The surface that this antibody Fv covered on its target, an mRNA interferase from a candidate-phylum bacterium, was built mostly of strands and their flanking loops. It mixed basic side chains with hydrophobic ones and had a more polar patch alongside. All structures and binding effects described here were predicted by computation, and none was measured.

Target sequence: MNDFDSWNILKQKIHARSSAFGLYANSGDVWIASLGQNIGVEQNGKGINFARPVLIVSKFNSQMVWVVPLSTKQKKVDFYFNFVDPYKQPNSLILAQLRLISTKRLKRKIYKLPKNQLDDIKNRLKTYL

Starting design: VH: EVKLLESGPGLVQPSQTLSLTCTVSGFSLSEFEVSWVRQPPGKGLEWIAAIWLDGVKFYNSALKSRLSINRDTSKSQVFLKMNSLQTEDTAIYFCTRTSALYGAQYWGPGTMVTVSS VL: DIQMTQSPPSLSASLGDKVTITCQASQDVSKLFAWYQQKPGKAPRQLIRYASTLDLGTPSRFSGSGSGRDFSFSISNVASEDIASYYCLQTDDLYTFGAGTKLEIK

The two are predicted to dock like this:
């Protein structure tokens, strides 16, 4: 079974479950989320759960958030925001991969970024809009 | 300089309530998850409870009816209560800073709890 | 709940041997998986996180692999300081430790 077929099966399960984690999700949170198997350069999730850490940059309601994916690789590219996370590990945000997701895709909260760092990220995102 | 330190009563009697305290330093409880893990003498490790950075609480399903985890972020303390103690609850109790991505990297030295009449 | 099956429960090895410990999760946990060493009277020490990433200070003779349900941990060139118990941990759905593997040097 290829990754698109496997993701379609998981996607239907995710769609059918409740959005219980939406009440706990807030701007600045980093969550593991099922991003799925996507198209071209669009960010995919990894492993059988098609998952990747994401930063919630904006919360609109308990069901709908804007996220950017995290990467363990740091790059000197305009749309990478390199930082050191609260666990002292080098990370980056791939700002160009900003997207809407349903909070049904959220699996596990990991940490929260400091407000000043979140504000810097939001300001950088504004320069692309 | 992340440190965790457990404290507890040592010896308790069956049917009593266990109260444990984990005092942390080098990080804020409002920023990191903390878990309790126990180990009966000569046996393996058992995760028993966690409290998330935002205060959401989780429990081992087999023990859930007897457990309560709480915290005081201003005092850097996490608390565990376990009701209706039995001799099989005799164990070393550890607190540890846990994460789904980064595991349990920092541990306290543990505190021994003996449940005996 | 996720159950963890760790094997073997004990190992006896000679210095310089390669040993392998396995864990199987009852469901897919992707790479949310860690390995611990515990010496008698001490707290566990994390050796490996995210299935295969060595923690800072973990000797390179330790390795981990696997994803999904099946995970392996190996020690190449076993040394006397490796006498300990070893535990796996899944971190995807809360936390579940394996039952442990006691390593002895003969």
């Amino acid at each position: 079974m290829n990754d698109f077929d496997s993701w379609n099966i998981l996607k239907q399960k995710i769609h059918a479950r409740s959005s219980a984690f939406g009440l706990y999700a807030n701007s600045g949170d980093v969550w593991i989320a099922s991003l799925g198997q996507n198209i071209g350069v669009e960010q995919n999730g990894k492993g059988i759960n098609f998952a990747r850490p994401v930063l919630i940059v904006s919360k609109f309601n308990s069901q709908m958030v804007w996220v950017v994916p995290l990467s363990t690789k740091q790059k000197k590219v305009d749309f990478y925001f390199n930082f050191v996370d609260p666990y002292k590990q080098p990370n980056s945000l791939i700002l160009a991969q900003l997207r809407l997701i349903s909070t049904k895709r959220l699996k596990r909260k990991i940490y929260k970024l400091p407000k000043n760092q979140l504000d810097d990220i939001k300001n950088r995102l504004k320069t692309y809009l | 300089e992340v440190k965790l330190l457990e404290s507890g009563p040592g010896l308790v009697q069956p049917s009593q309530t266990l109260s444990l305290t984990c005092t942390v330093s080098g990080f804020s409880l409002s920023e990191f998850e903390v878990s309790w893990v126990r180990q009966p003498p000569g046996k393996g490790l058992e995760w028993i409870a966690a409290i998330w950075l935002d205060g959401v609480k989780f429990y081992n399903s087999a023990l859930k009816s007897r457990l309560s985890i709480n915290r005081d972020t201003s005092k850097s303390q996490v608390f565990l209560k376990m009701n209706s103690l039995q001799t099989e609850d005799t164990a070393i109790y550890f607190c540890t800073r846990t994460s789904a991505l980064y595991g349990a990297q920092y541990w306290g030295p543990g505190t021994m709890v003996t449940v005996s009449s | 709940d996720i159950q963890m099956t760790q094997s073997p429960p004990s190992l006896s090895a000679s210095l310089g041997d390669k040993v392998t410990i396995t864990c199987q999760a009852s469901q897919d946990v992707s790479k949310l998986f860690a390995w611990y060493q515990q010496k008698p009277g001490k707290a566990p020490r994390q050796l490996i996180r995210y299935a295969s990433t060595l923690d800072l200070g973990t000797p390179s003779r330790f390795s981990g692999s696997g994803s999904g349900r099946d995970f392996s941990f190996s020690i190449s060139n076993v040394a006397s300081e490796d006498i300990a118990s070893y535990y796996c941990l899944q971190t995807d759905d809360l936390y579940t430790f394996g039952a442990g593997t006691k390593l002895e040097i003969k």

Residues are numbered sequentially along each chain. HC and LC mark the binder's heavy and light chains. At the start, CDR-H1 and CDR-H2 formed salt bridges with target Arg108 and Lys109, while CDR-H3 lay against target Ile32, Pro53 and Ile110 and the stretch from Asp85 to Asn91.

The first mutant combined HC Leu53Met in CDR-H2 with HC Ala100Ile in CDR-H3, and computed binding went down. Methionine kept leucine's contacts with target Lys109 and Tyr111 but lost Lys112. Isoleucine reached beyond target Arg108 to Ile32 and Ile110, yet HC Leu101 left Pro53, and hydrogen bonds to target Asn91 and Arg108 disappeared. The new packing may have displaced its neighbours, although neither replacement could be blamed alone.

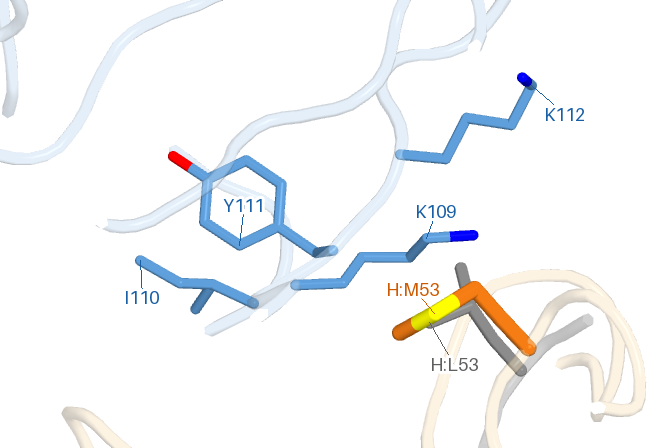
HC Leu53Met is shown with the old side chain in gray, the new one in orange, and target Lys109, Ile110, Tyr111 and Lys112 in blue. In every panel, a dashed line is a polar contact in that particular model; the description keeps to bonds found in a majority of the models.

HC Asp54Gly, in CDR-H2 of the starting design, was predicted to diminish binding greatly. The aspartate had formed a salt bridge with target Lys109, and with glycine the complex could not be modelled reliably. The loop as it then stood apparently depended on that side chain.

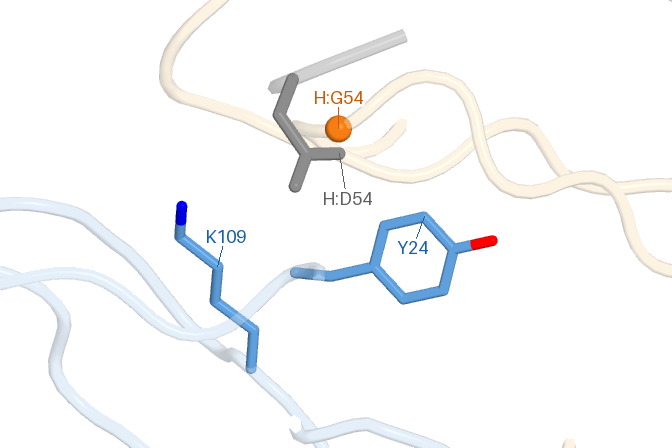
HC Asp54Gly is shown with target Tyr24 and Lys109.

HC Trp52Asp, in the same loop, was predicted to boost binding greatly and became the running best. Tryptophan had rested against target Trp31 and Lys109, whereas aspartate had no lasting partner. LC Gln27 gained contact with target Ile48, but some contacts with target Tyr87 and Arg108 were lost. The contacts did not explain the gain; perhaps the large ring had fitted poorly where a small polar group sat easily.

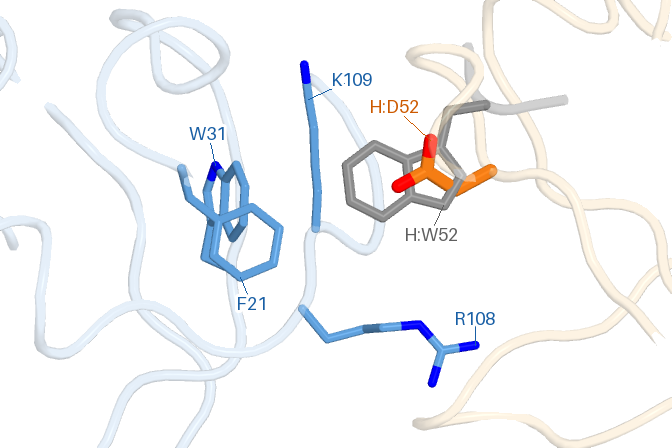
HC Trp52Asp is shown with target Phe21, Trp31, Arg108 and Lys109.

HC Glu31Asp in CDR-H1, together with HC Val56Ile in CDR-H2, was predicted to be neutral, and the pair was not kept. Neither acid at HC position 31 engaged the target steadily, and isoleucine leaned on target Tyr24 just as valine had.

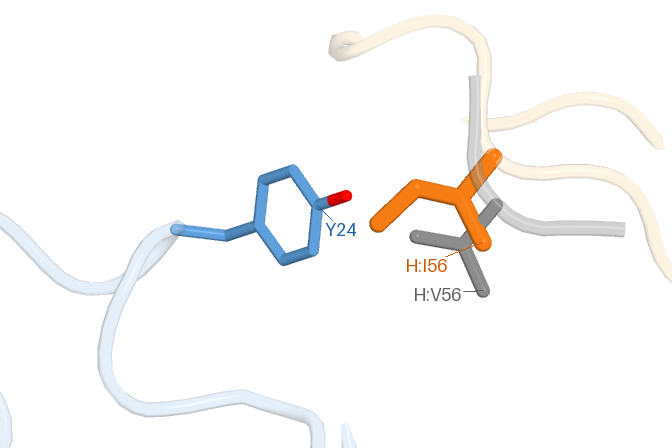
HC Val56Ile is shown beside target Tyr24.

With HC Phe32Ile in CDR-H1 and HC Tyr102Phe in CDR-H3, computed binding went down sharply. HC Phe32 had covered target Pro86 and Tyr87. HC Tyr102 had lain against target Asp85, Tyr87 and Gln89 and hydrogen-bonded to Asp85 and Asn91. No dependable structure emerged for the mutant, so the cause could have been the lost ring at the first position, the lost hydroxyl at the second, or both.

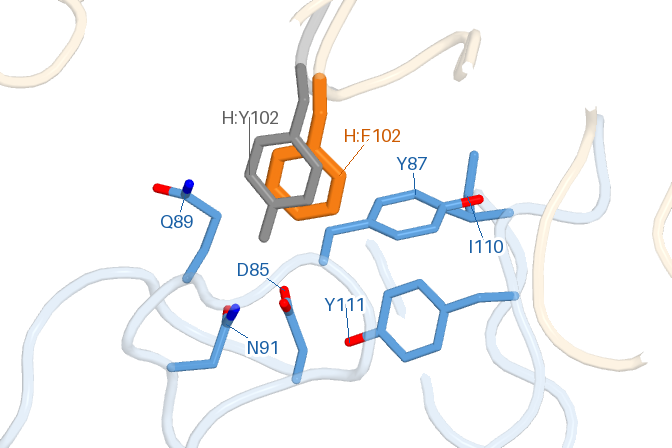
HC Tyr102Phe is shown among target Asp85, Tyr87, Gln89, Asn91, Ile110 and Tyr111.

HC Val56Ile on its own was predicted to be neutral, leaving the running best unchanged. Both side chains touched target Tyr24, and the extra carbon found no new partner.

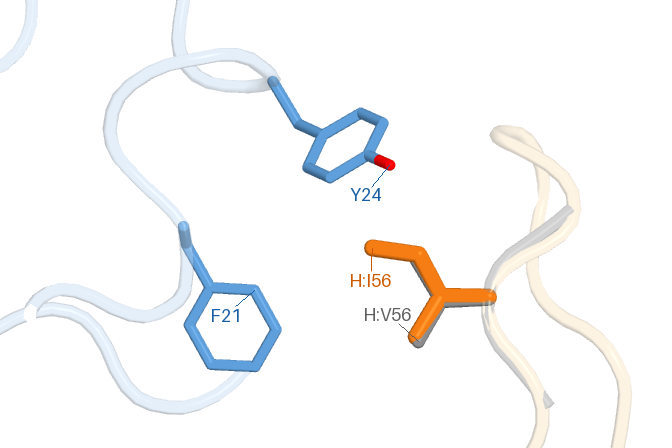
HC Val56Ile is shown with target Phe21 and Tyr24.

The mutant carrying HC Glu31Lys and HC Asp52Asn left computed binding about level and was not carried forward. Where the acids had made no steady contact, lysine grazed target Ile110 and asparagine grazed Lys109. HC Arg97 also settled against target Tyr87, and LC Tyr95 against Arg108. Unless the replacements offset each other, HC position 52 did not need a negative charge.

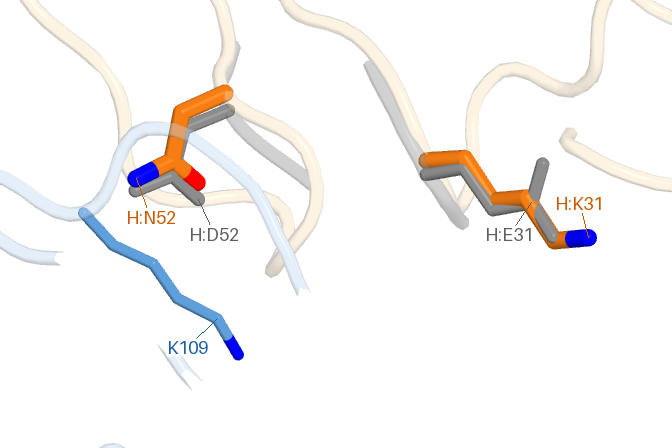
HC Glu31Lys and HC Asp52Asn are shown with target Lys109.

Pairing HC Glu31Asp with HC Asp52Trp was predicted to be strongly deleterious. HC position 31 still had no steady partner. The restored tryptophan spread over target Phe21, Trp31, Arg108 and Lys109, and contacts from both CDR3 loops to Arg108 returned. Since HC Glu31Asp had appeared harmless earlier, tryptophan was the likely cause, despite the more extensive contact it brought.

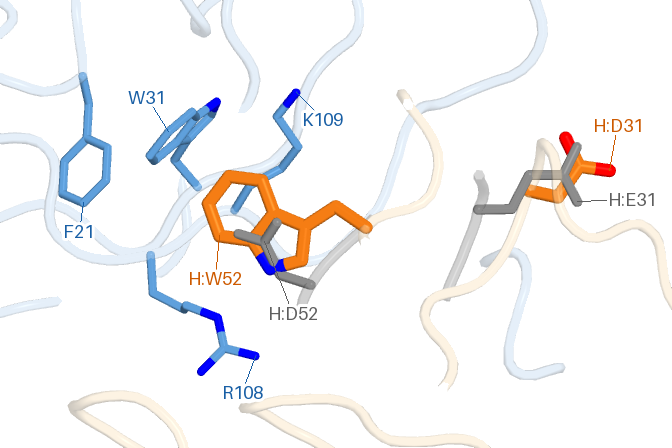
HC Asp52Trp and HC Glu31Asp are shown with target Phe21, Trp31, Arg108 and Lys109.

LC Leu94Gln, in CDR-L3, was predicted to diminish binding. Leucine and glutamine each only brushed target Arg108, while LC Gln27 lost its contact with target Ile48. The local contacts offered no explanation, although a shift in the light-chain loops was possible.

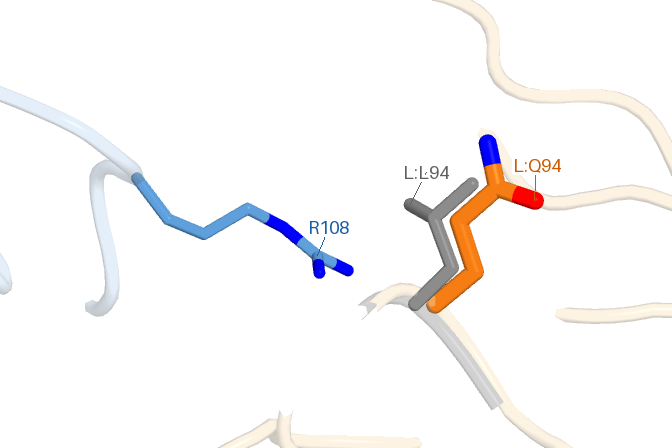
LC Leu94Gln is shown beside target Arg108.

HC Asp54Phe was predicted to be very harmful. In the running best, the aspartate lay against target Tyr24 and Lys109 and formed a salt bridge with the lysine. The mutant could not be placed on the target with confidence. A bulky ring may have been more than this part of CDR-H2 could accommodate.

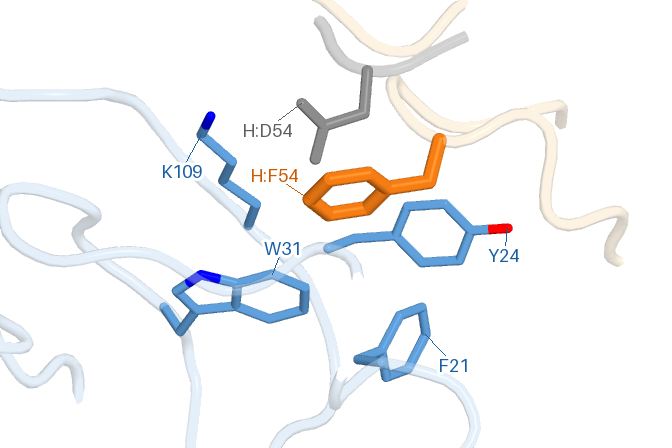
HC Asp54Phe is shown with target Phe21, Tyr24, Trp31 and Lys109.

HC Asp54Gly, made this time on the design carrying HC Asp52, was predicted to be beneficial and became the running best. The salt bridge to target Lys109 was gone, but the glycine backbone and HC Asp52 both hydrogen-bonded to target Tyr24. The same replacement had been predicted to be very harmful alongside HC Trp52. Glycine probably allowed a loop arrangement that paid off only once aspartate had replaced the tryptophan.

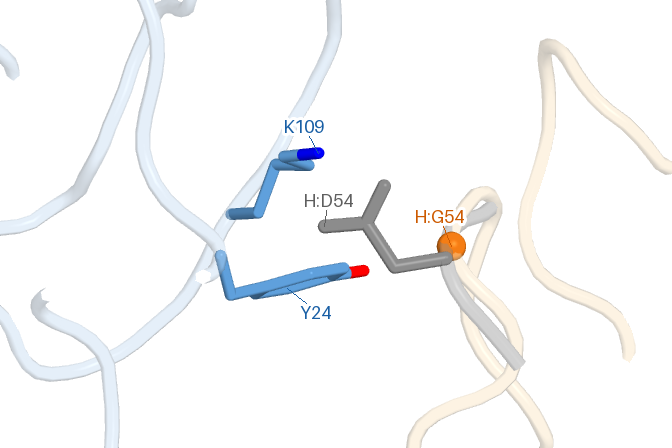
HC Asp54Gly is shown with target Tyr24 and Lys109.

With HC Ala100Leu in CDR-H3 and LC Lys31Glu in CDR-L1, computed binding went up, and both entered the running best. Alanine had only skimmed target Ile32, Arg108 and Ile110, whereas leucine packed against the latter two. The glutamate formed a salt bridge with target Lys46, where lysine had found no partner. HC Leu53 also reached target Ile110, while LC Tyr95 lost its hydrogen bond to Arg108. Fuller packing and complementary charge were both plausible contributors.

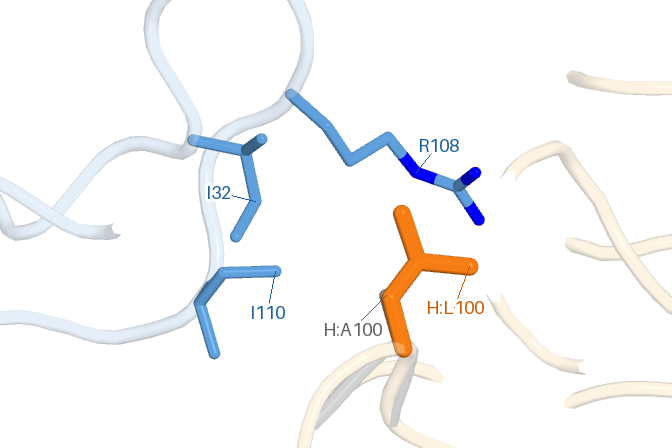
HC Ala100Leu is shown with target Ile32, Arg108 and Ile110.

HC Glu31Lys combined with LC Glu31Lys was predicted to be deleterious. The HC replacement gave up a glancing contact with target Ile110, and the LC reversal removed the salt bridge to target Lys46. HC Leu101 slipped off target Ile32, although LC Tyr95 regained its hydrogen bond to Arg108. Because HC Lys31 had been tolerated in an earlier pair, the lost salt bridge was the likelier cause, though it was not isolated.

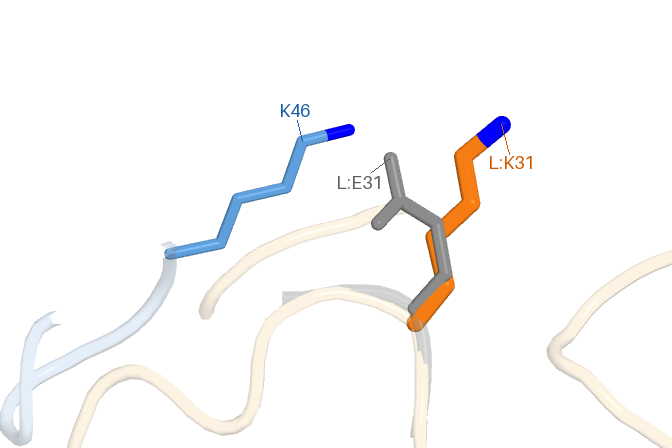
LC Glu31Lys is shown beside target Lys46.

HC Leu101Gly, in CDR-H3, was predicted to diminish binding greatly. Leucine had covered the hydrophobic patch formed by target Ile32, Pro53 and Ile110, and the mutant gave no trustworthy model of the complex. Glycine presumably left that patch bare and may also have loosened the loop.

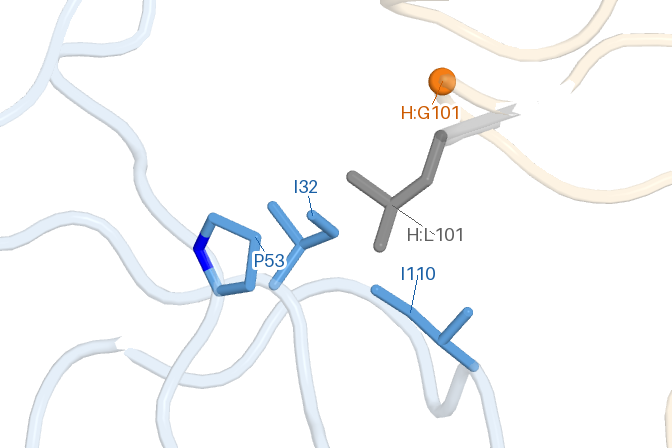
HC Leu101Gly is shown with target Ile32, Pro53 and Ile110.

For the mutant with HC Leu53Val and HC Leu100Ile, computed binding went down steeply. The shorter valine kept target Lys109 and Ile110 but no longer reached Tyr111. Isoleucine kept target Arg108 and traded Ile110 for Ile32, which HC Leu101 lost. Both mutants containing HC Ile100 thus disturbed HC Leu101, suggesting that branching near the backbone crowded it, but both also altered HC position 53.

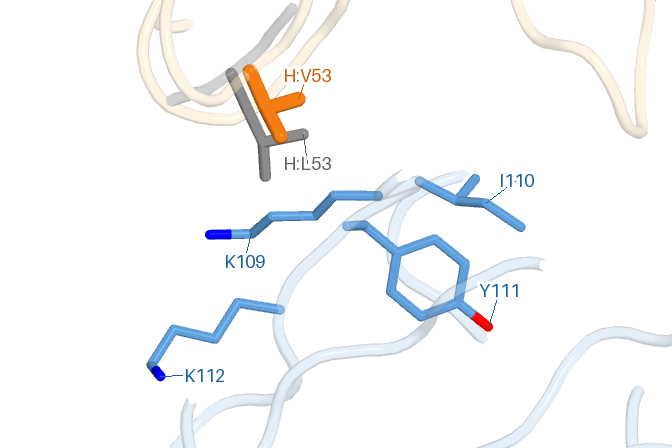
HC Leu53Val is shown with target Lys109, Ile110, Tyr111 and Lys112.

HC Glu33Gln in CDR-H1, with LC Asp28Ile in CDR-L1, was predicted to be strongly deleterious. Glutamine reduced the salt bridge with target Arg108 to a hydrogen bond. Isoleucine preserved the backbone hydrogen bond with target Ile48 but lost contact with Gly47, and HC Leu101 again left target Ile32. Losing the charge opposite Arg108 was a plausible cause, though the LC replacement could have contributed.

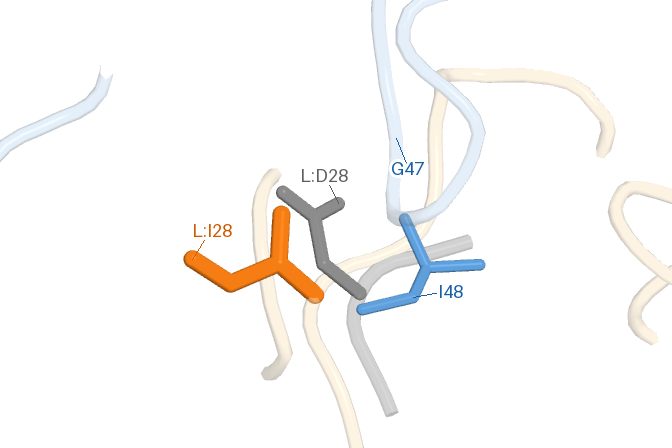
LC Asp28Ile is shown with target Gly47 and Ile48.

The best design overall carried HC Trp52Asp, HC Asp54Gly, HC Ala100Leu and LC Lys31Glu, and its computed binding was far above that of the starting design.

Final design: VH: EVKLLESGPGLVQPSQTLSLTCTVSGFSLSEFEVSWVRQPPGKGLEWIAAIDLGGVKFYNSALKSRLSINRDTSKSQVFLKMNSLQTEDTAIYFCTRTSLLYGAQYWGPGTMVTVSS VL: DIQMTQSPPSLSASLGDKVTITCQASQDVSELFAWYQQKPGKAPRQLIRYASTLDLGTPSRFSGSGSGRDFSFSISNVASEDIASYYCLQTDDLYTFGAGTKLEIK

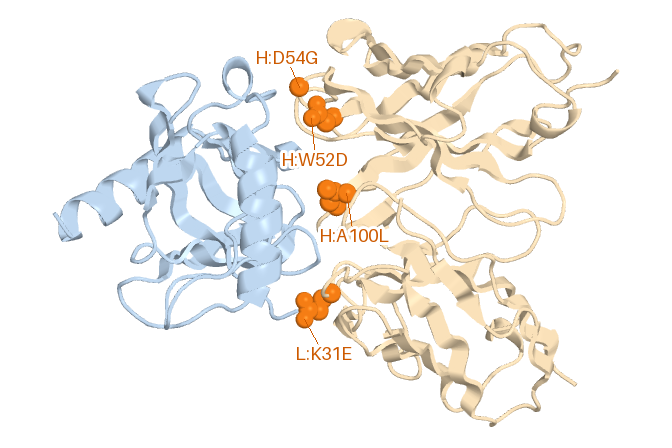
The final complex is shown with the target in pale blue, the binder in pale orange, and the side chains that differ from the start as orange spheres.

The predictions favored a hydrophobic centre, with HC Leu101 over target Ile32, Pro53 and Ile110. Replacements made in pairs also supported leucine at HC positions 53 and 100, along target Arg108 to Tyr111, and the aromatic HC Phe32 and Tyr102 around target Tyr87, with the tyrosine hydrogen-bonding to Asp85 and Asn91. On similarly paired evidence, they favored acids facing the basic residues: HC Glu33 opposite target Arg108 and LC Glu31 opposite target Lys46. In CDR-H2 they preferred a small polar residue at HC position 52 and, with aspartate there, glycine at HC position 54, so that both could hydrogen-bond to target Tyr24. HC positions 31 and 56 appeared tolerant but offered no gain.

The predictions disfavored large aromatics at HC positions 52 and 54, HC Gly54 alongside HC Trp52, glycine at HC position 101 and glutamine at LC position 94. They also went against combinations that placed isoleucine at HC position 100 or removed the acids facing target Arg108 and Lys46.